# Designing a minibinder against a DUF4145 domain-containing protein

The target was a DUF4145 domain-containing protein from Acetobacterium.

Target sequence: MKSNYEFLGDHFPALAMMGSLAEDYLYTDGNSCIIKLGLFGETIVNFMMELDNVEPPLMENTHANRIKVLKKEGLIAPGIDDIFYALRKARSKAVHQGYDSYDDAVILLEMAYNLGVWFMQVYGDYAYESVFPPPS

Starting binder sequence: MAKKTDKTAKVLVRFIRKIKYPDGSIEEEIQDYILTVKNLYEDENGLIIPESEKRKIVREMKAIAGFTPNMRLEIEQIN

Predicted structure:
Amino acid sequence: MKSNYEFLGDHFPALAMMGSLAEDYLYTDGNSCIIKLGLFGETIVNFMMELDNVEPPLMENTHANRIKVLKKEGLIAPGIDDIFYALRKARSKAVHQGYDSYDDAVILLEMAYNLGVWFMQVYGDYAYESVFPPPS
Amino acid sequence: MAKKTDKTAKVLVRFIRKIKYPDGSIEEEIQDYILTVKNLYEDENGLIIPESEKRKIVREMKAIAGFTPNMRLEIEQIN
């Protein structure tokens, strides 16, 4: 079965793999799907720090603090910030409370796809054109 | 060997979005912007826009036009 995240493979194979694994979990284990999508978002933040040569946070080097540094540097657009926040909060809930919601996993998969397209266009190939119509 | 320069470049940024109508037809919406770019390098072949500056252009255009995944950009230096 073809992954909606395959487009990332040429530039960011780790992200393509994470997206594909999250899709594989969707119908059988919404908890694992959500956790994998959180890792997808965290990996994008780490790539942004590396590629833009951004200094790590002066305080604890947590995912939340890395996002704050990127925002302070003007590297995260407001709509993209909402996606990072949603993925981080959902992952925390999945890890600590065993949260498992198919409906939320579907929404988060779409949000992560949109984040992946943004990341590809900014950090990979700015001429990349996403599939039309958008995958479902 | 490329060296930092105080020279600037003008770039044409073309923001392209596809719109699919219910009858199956597709239309491209095109918005053009001319930007002045600084923090460049220069070698014997001319001005070089580093990847970090290209990323700033892409981020700015997506912020202005509103992000959708069915958009793409074309960037062309015009001086």
């Amino acid at each position: 079965m073809k992954s909606n995240y395959e487009f990332l493979g040429d530039h960011f194979p780790a992200l393509a793999m994470m997206g594909s694994l999250a899709e594989d979990y969707l119908y059988t284990d919404g908890n694992s799907c959500i956790i994998k999508l959180g890792l997808f978002g965290e990996t994008i933040v780490n790539f942004m720090m590396e590629l833009d040569n951004v200094e790590p946070p002066l305080m604890e080097n947590t995912h939340a603090n890395r996002i704050k540094v990127l925002k302070k540097e003007g590297l995260i657009a407001p709509g993209i910030d909402d996606i990072f926040y949603a993925l981080r909060k959902a992952r925390s809930k999945a890890v600590h409370q065993g949260y498992d919601s198919y409906d939320d996993a579907v929404i988060l998969l779409e949000m992560a796809y949109n984040l992946g397209v943004w990341f590809m266009q900014v950090y990979g190939d700015y001429a990349y054109e996403s599939v039309f119509p958008p995958p479902s | 060997m490329a060296k930092k320069t105080d020279k600037t470049a003008k770039v044409l940024v073309r923001f392209i979005r596809k719109i699919k109508y219910p009858d199956g037809s597709i239309e491209e919406e095109i918005q053009d912007y001319i930007l002045t770019v600084k923090n460049l390098y220069e070698d014997e072949n001319g001005l070089i826009i580093p990847e970090s500056e290209k990323r700033k252009i892409v981020r700015e255009m997506k912020a202005i036009a509103g992000f959708t995944p069915n958009m793409r950009l074309e960037i062309e230096q015009i001086n």

All structures and effects described here came from computation, not from experimental measurement.

## K62H

With K62H, in the binder's helix, the design was predicted to bind far better than the starting sequence. Lys62 had packed against target Trp118 and Gln121 and hydrogen-bonded to the latter; histidine kept only the hydrogen bond. Elsewhere, binder Leu73 gained contact with target Tyr126, while binder Phe67 left target Asn114. A compact polar side chain may have let the surfaces settle together more closely. This design became the baseline.

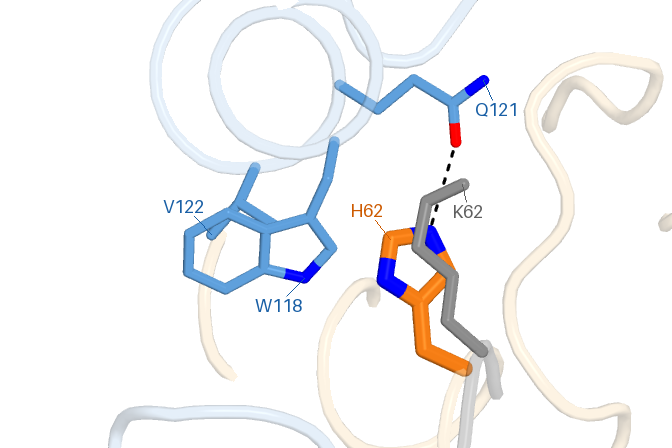
K62H beside target Trp118, Gln121 and Val122, with the old side chain gray, the new one orange and target residues blue. The close-ups each come from a single predicted structure, whose polar contacts are dashed; a bond that most other predictions lack is treated as absent in the text.

## H62F

The calculation strongly disfavored H62F. Phenylalanine lay against target Trp118, Gln121 and Val122, but could not replace histidine's hydrogen bond to Gln121, and binder Leu73 lost its packing on target Tyr126. Extra nonpolar contact at this position apparently did not make up for those losses, and His62 stayed.

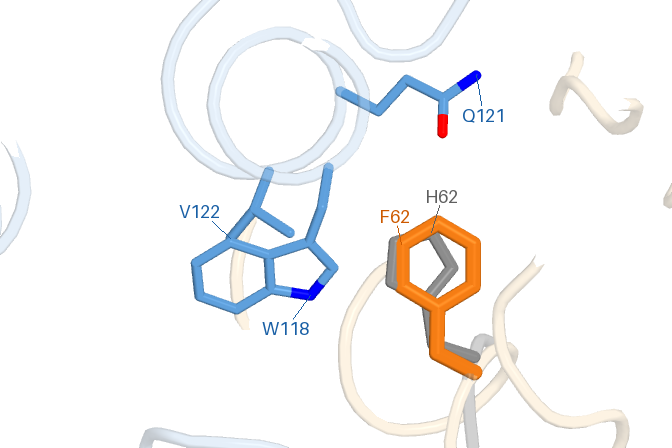
H62F near target Trp118, Gln121 and Val122.

## R59E

R59E, also in the helix, was predicted to weaken binding greatly. Arg59 had formed a salt bridge with target Asp52, hydrogen-bonded to Tyr123 and rested against Leu75 and Val122. The glutamate design could not be placed reliably on the target, so its contacts were unknown. Putting a negative charge opposite Asp52 probably turned attraction into repulsion.

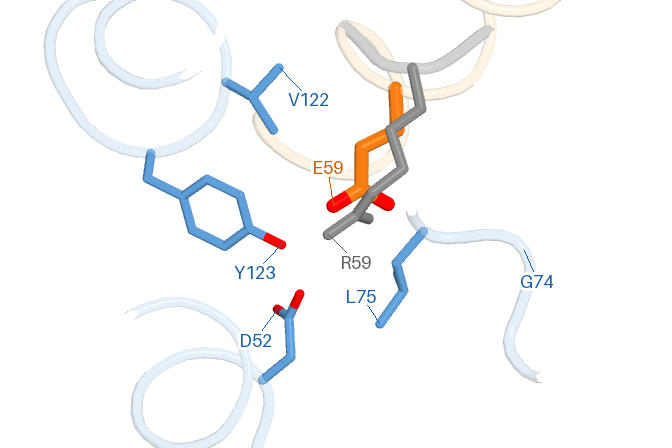
R59E with target Asp52, Gly74, Leu75, Val122 and Tyr123.

## I19A

I19A, in the first strand, left predicted binding essentially unchanged. Both isoleucine and alanine only grazed target Phe132, so shortening the side chain removed little from the interface. The baseline kept Ile19.

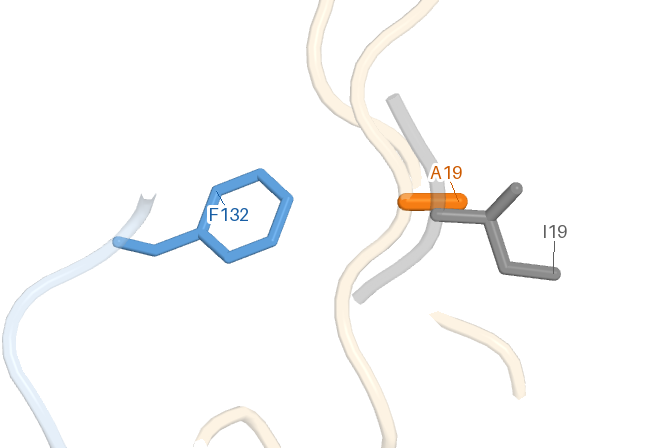
I19A near target Phe132.

## N70G

The design carrying the loop edit N70G was predicted to bind much worse. Asn70 had packed against target Phe132, whereas glycine merely brushed Glu129, Ser130 and Phe132. Binder Lys20, Pro69 and Leu73 also lost their packing on target Phe132, Val117 and Tyr126, respectively. Glycine removes a side chain and frees the backbone, which may have loosened the loop and its neighbors.

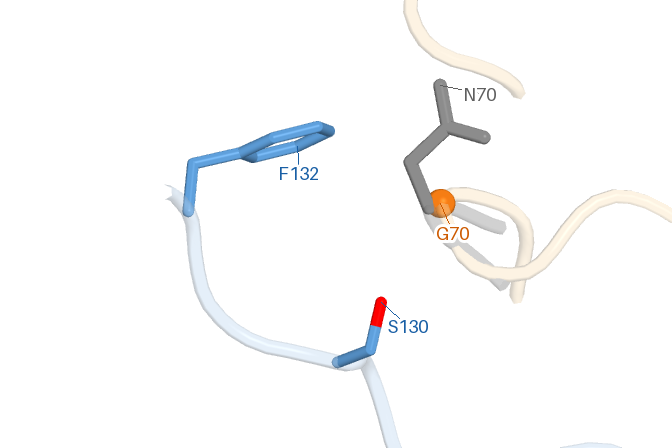
N70G beside target Ser130 and Phe132.

## M71R

M71R, in the third strand, was heavily disfavored by the calculation. The backbone hydrogen bond to target Gln121 survived, but binder Lys18 lost its salt bridge with target Glu129, and binder Lys20 and Asn70 came away from target Phe132. The damage thus seemed indirect: a long, charged side chain may have disturbed the way the binder presented these other residues.

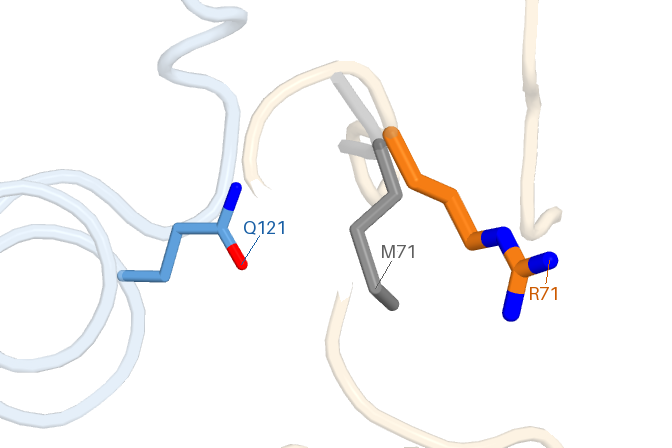
M71R beside target Gln121.

## F67Q

Predicted binding weakened sharply with the loop edit F67Q. Phe67 had covered a hydrophobic patch formed by target Ile80, Val117 and Trp118, while glutamine packed only against Asn114. Binder His62 gained packing on target Trp118 and Gln121, and binder Asn70 a backbone hydrogen bond to target Ser130, though binder Arg72 left target Ala127. Losing the aromatic cover of the patch probably outweighed the gains.

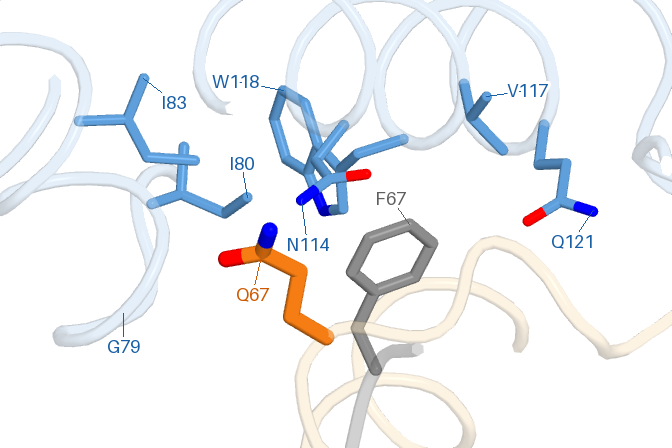
F67Q among target Gly79, Ile80, Ile83, Asn114, Val117, Trp118 and Gln121.

## F67W

F67W was predicted to strengthen binding. Tryptophan preserved the contacts with target Ile80, Val117 and Trp118, extended to Asn114 and hydrogen-bonded to Gln121. Binder His62 gave up its own bond to Gln121, and binder Arg59 and Pro69 lost packing on target Val122 and Val117, respectively. The indole ring likely suited this site because it combines a broad nonpolar face with a hydrogen-bond donor. K62H/F67W became the baseline.

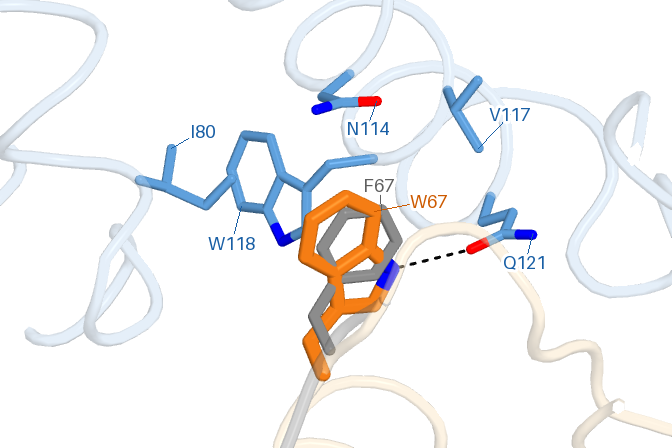
F67W among target Ile80, Asn114, Val117, Trp118 and Gln121.

## K20Y

The calculation showed no clear preference for or against K20Y, in the first strand. Lysine had rested on target Phe132, and tyrosine lay on Pro133 and Pro134 instead. Binder Lys18 and Ile26 also left Phe132, and binder Pro69 lost its backbone hydrogen bond to target Ser130. The new packing may simply have offset these losses, and Lys20 was retained.

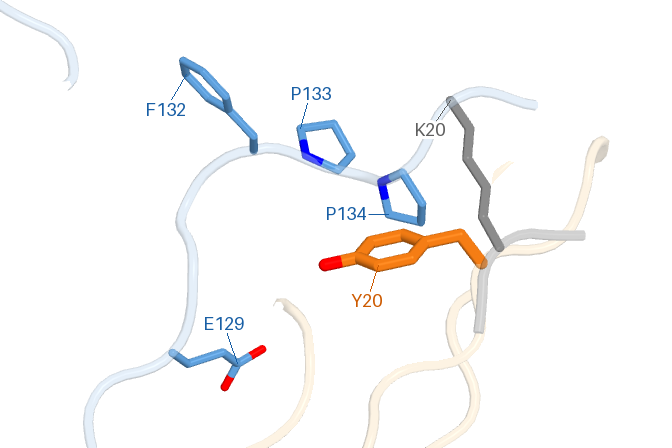
K20Y near target Glu129, Phe132, Pro133 and Pro134.

## W67I

W67I produced a design predicted to bind far worse. Isoleucine reached only target Gly79 and Ile80, giving up tryptophan's packing on Asn114, Val117 and Trp118 and its hydrogen bond to Gln121. Binder His62 recovered its contacts with target Trp118 and Gln121, as did binder Arg59 with target Val122, but this did not compensate. Together with the glutamine design, the result suggested that the patch called for a broad aromatic ring and that hydrophobicity alone was insufficient.

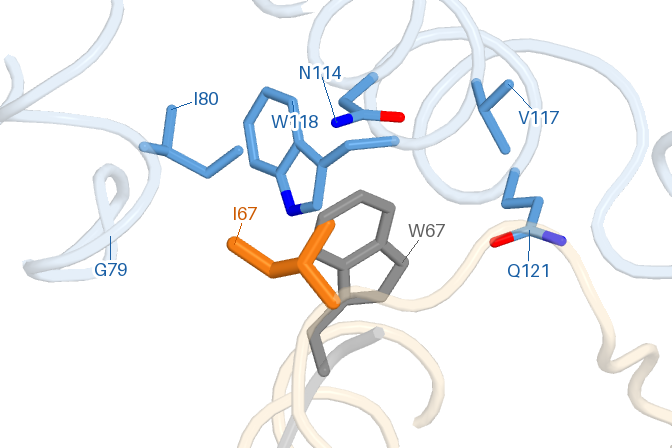
W67I among target Gly79, Ile80, Asn114, Val117, Trp118 and Gln121.

## R55W

The helix edit R55W was strongly disfavored by the calculation. Arg55 had made a salt bridge with target Asp52, a hydrogen bond to the backbone of Leu51, and packing contacts with Val122 and Tyr123. No dependable binding arrangement emerged for the tryptophan design. A rigid, uncharged ring presumably could not stand in for arginine's flexible stem and charged tip.

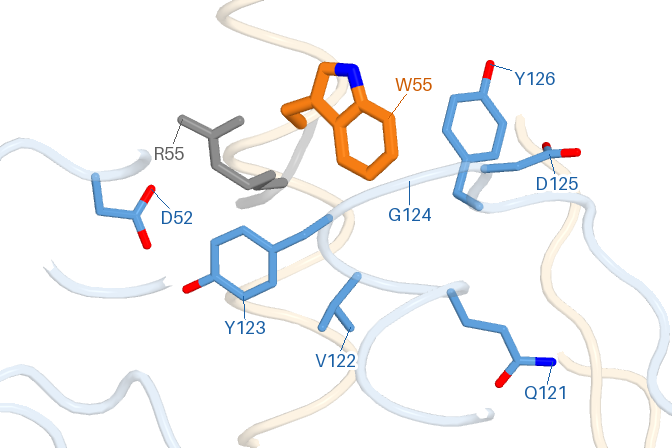
R55W with target Asp52 and the stretch from Gln121 to Tyr126.

## R72S

R72S, in the third strand, was predicted to weaken binding. Serine still touched target Ala127 but lost arginine's packing and salt bridge with Glu129. Binder Lys18, Lys20 and Ile26 all left target Phe132, although binder Arg59 regained target Val122. The long, positive side chain may have helped hold this target loop against the binder's strands.

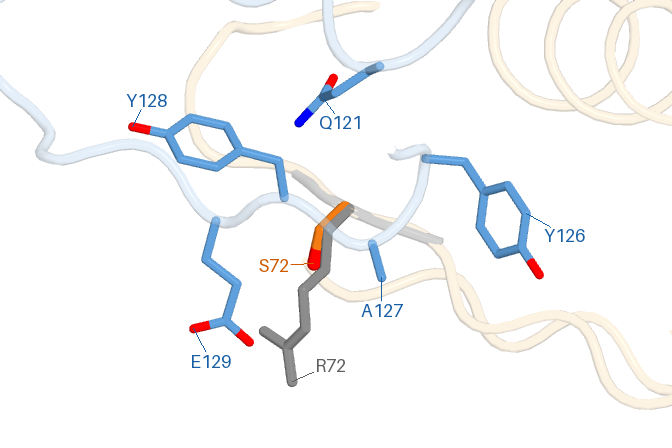
R72S with target Gln121 and the stretch from Tyr126 to Glu129.

## Q31K

With Q31K, in the second strand, the design was predicted to bind about as well as the baseline. Neither side chain made lasting contact with the target, so the added charge had no evident partner there. The edit was not carried forward.

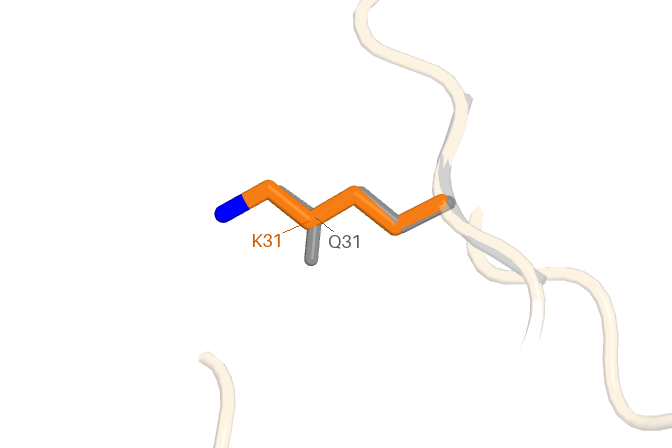
K31 replacing glutamine in the Q31K design, with no target residue close enough to be drawn.

## K54V

K54V, in the helix, made little difference to predicted binding. Valine packed against target Tyr126, which lysine had scarcely reached, and binder Arg59 regained contact with target Val122. The contacts did not explain why these additions brought no benefit. The baseline kept Lys54.

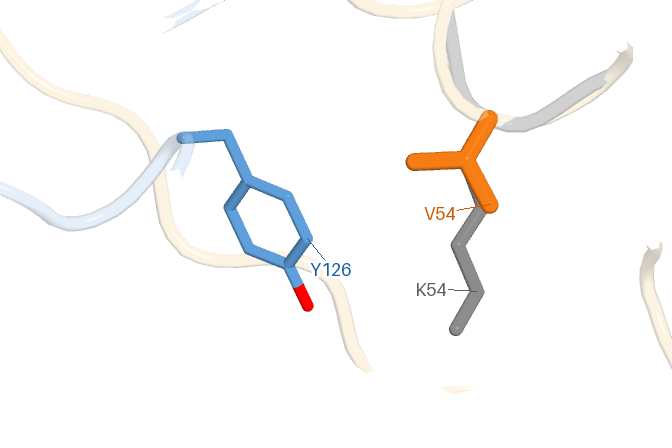
K54V beside target Tyr126.

## R72G

A large loss in predicted binding followed R72G. Glycine gave up the salt bridge with target Glu129 and the packing on both Glu129 and Ala127, leaving only faint contact with Gln121, Tyr126 and Tyr128. Binder Leu73 lost its packing on target Tyr126, while binder Arg59 regained target Val122. Glycine may have cost more than serine because it also abandoned Ala127 and made the strand more flexible.

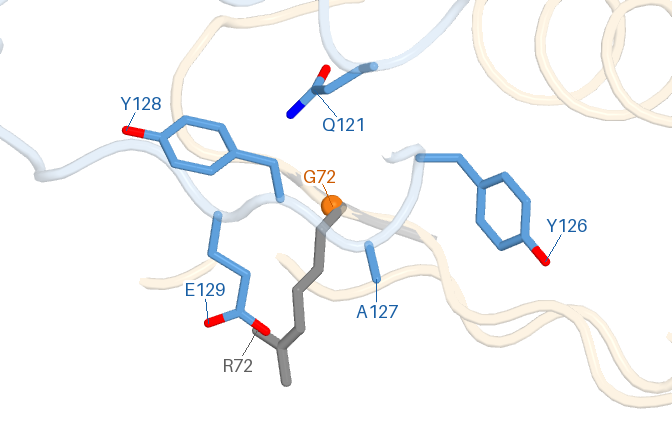
R72G with target Gln121 and the stretch from Tyr126 to Glu129.

## L73N

The calculation disfavored L73N by a wide margin. This third-strand position kept its backbone-to-backbone hydrogen bond with target Tyr126, but asparagine did not reproduce leucine's packing against that residue. Since the two side chains are similar in size, the loss probably reflected a need for nonpolar surface beside the tyrosine.

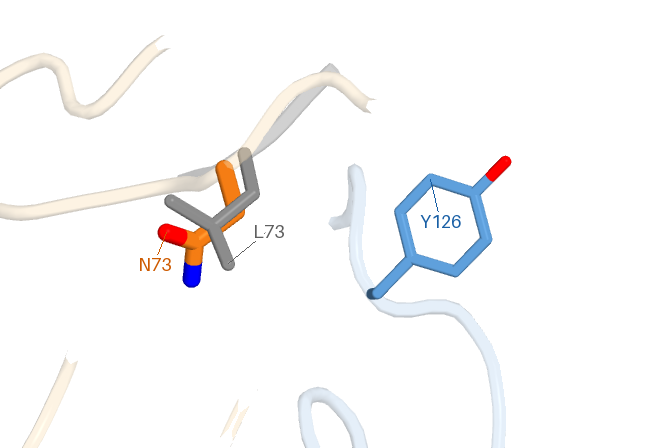
L73N beside target Tyr126.

## H62L

H62L was predicted to bind much worse than the baseline. With Trp67 present, His62 only skimmed target Trp118, Gln121 and Val122, and leucine likewise skimmed Trp118 and Val122, so direct contacts explained little. Binder Arg72 and Leu73 lost packing on target Ala127 and Tyr126, respectively, while binder Lys20 gained target Pro133. Of the residues tried at position 62, only histidine was accompanied by the Leu73 packing, hinting that it helped seat the third strand.

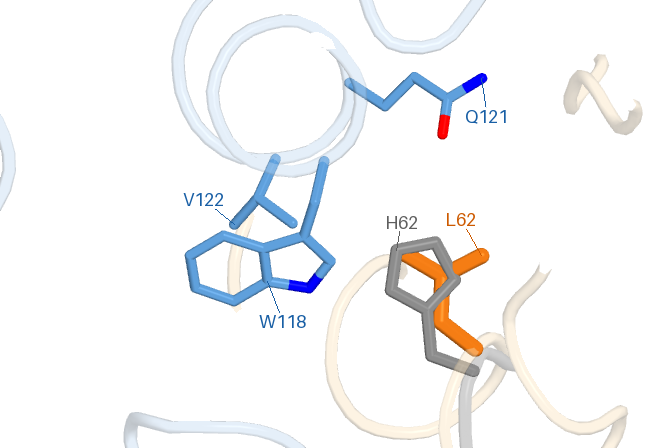
H62L near target Trp118, Gln121 and Val122.

## F15I

F15I, in the first strand, was neither favored nor disfavored to any clear degree. Neither residue touched the target consistently. Binder Lys18, Lys20 and Ile26 lost their packing on target Phe132, which suggested that these contacts could lapse at little cost. The baseline was unchanged.

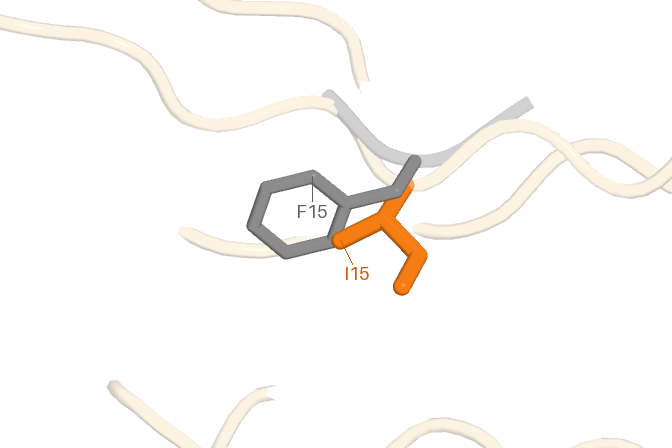
F15I, with no target residue close enough to be drawn.

## What the predictions favored against this target

The best design was K62H/F67W. It had a confidently modelled interface and was predicted to bind far better than the starting binder.

Final binder sequence: MAKKTDKTAKVLVRFIRKIKYPDGSIEEEIQDYILTVKNLYEDENGLIIPESEKRKIVREMHAIAGWTPNMRLEIEQIN

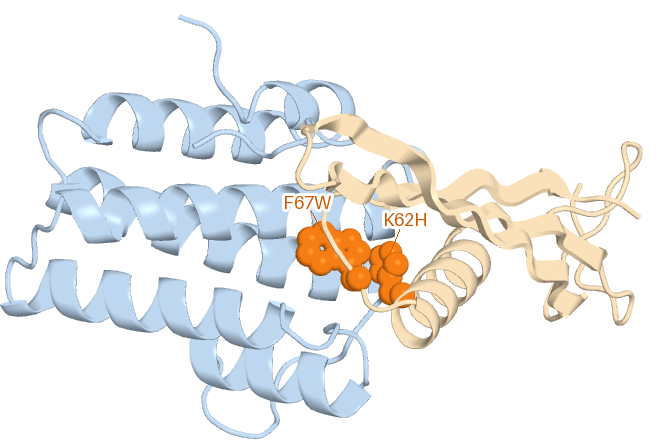
The final complex, with the target pale blue, the binder pale orange and the side chains that differ from the start as orange spheres.

The predictions favored a large aromatic residue at binder position 67, spanning target Ile80, Val117 and Trp118. Tryptophan, which also hydrogen-bonded to target Gln121, did best. At binder position 62, histidine was preferred to lysine, phenylalanine and leucine despite making little direct contact in the final complex.

Positive side chains were favored opposite the target's acidic residues: binder Arg55 and Arg59 at Asp52, and binder Arg72 at Glu129, which binder Lys18 also engaged. Target Tyr126 was best met by nonpolar Leu73 of the binder, whose backbone hydrogen bond alone did not suffice. Binder Val58 and Ile75 also packed there but were never varied. Binder Asn70 and Met71 appeared to support the fit around target Phe132 and Gln121.

The substitutions tried at binder positions 15, 19, 20, 31 and 54 made little predicted difference. The calculations argued against replacing the interface arginines with acidic, bulky or small residues, placing glycine at 70 or arginine at 71, making 73 polar, or removing the aromatic ring at 67.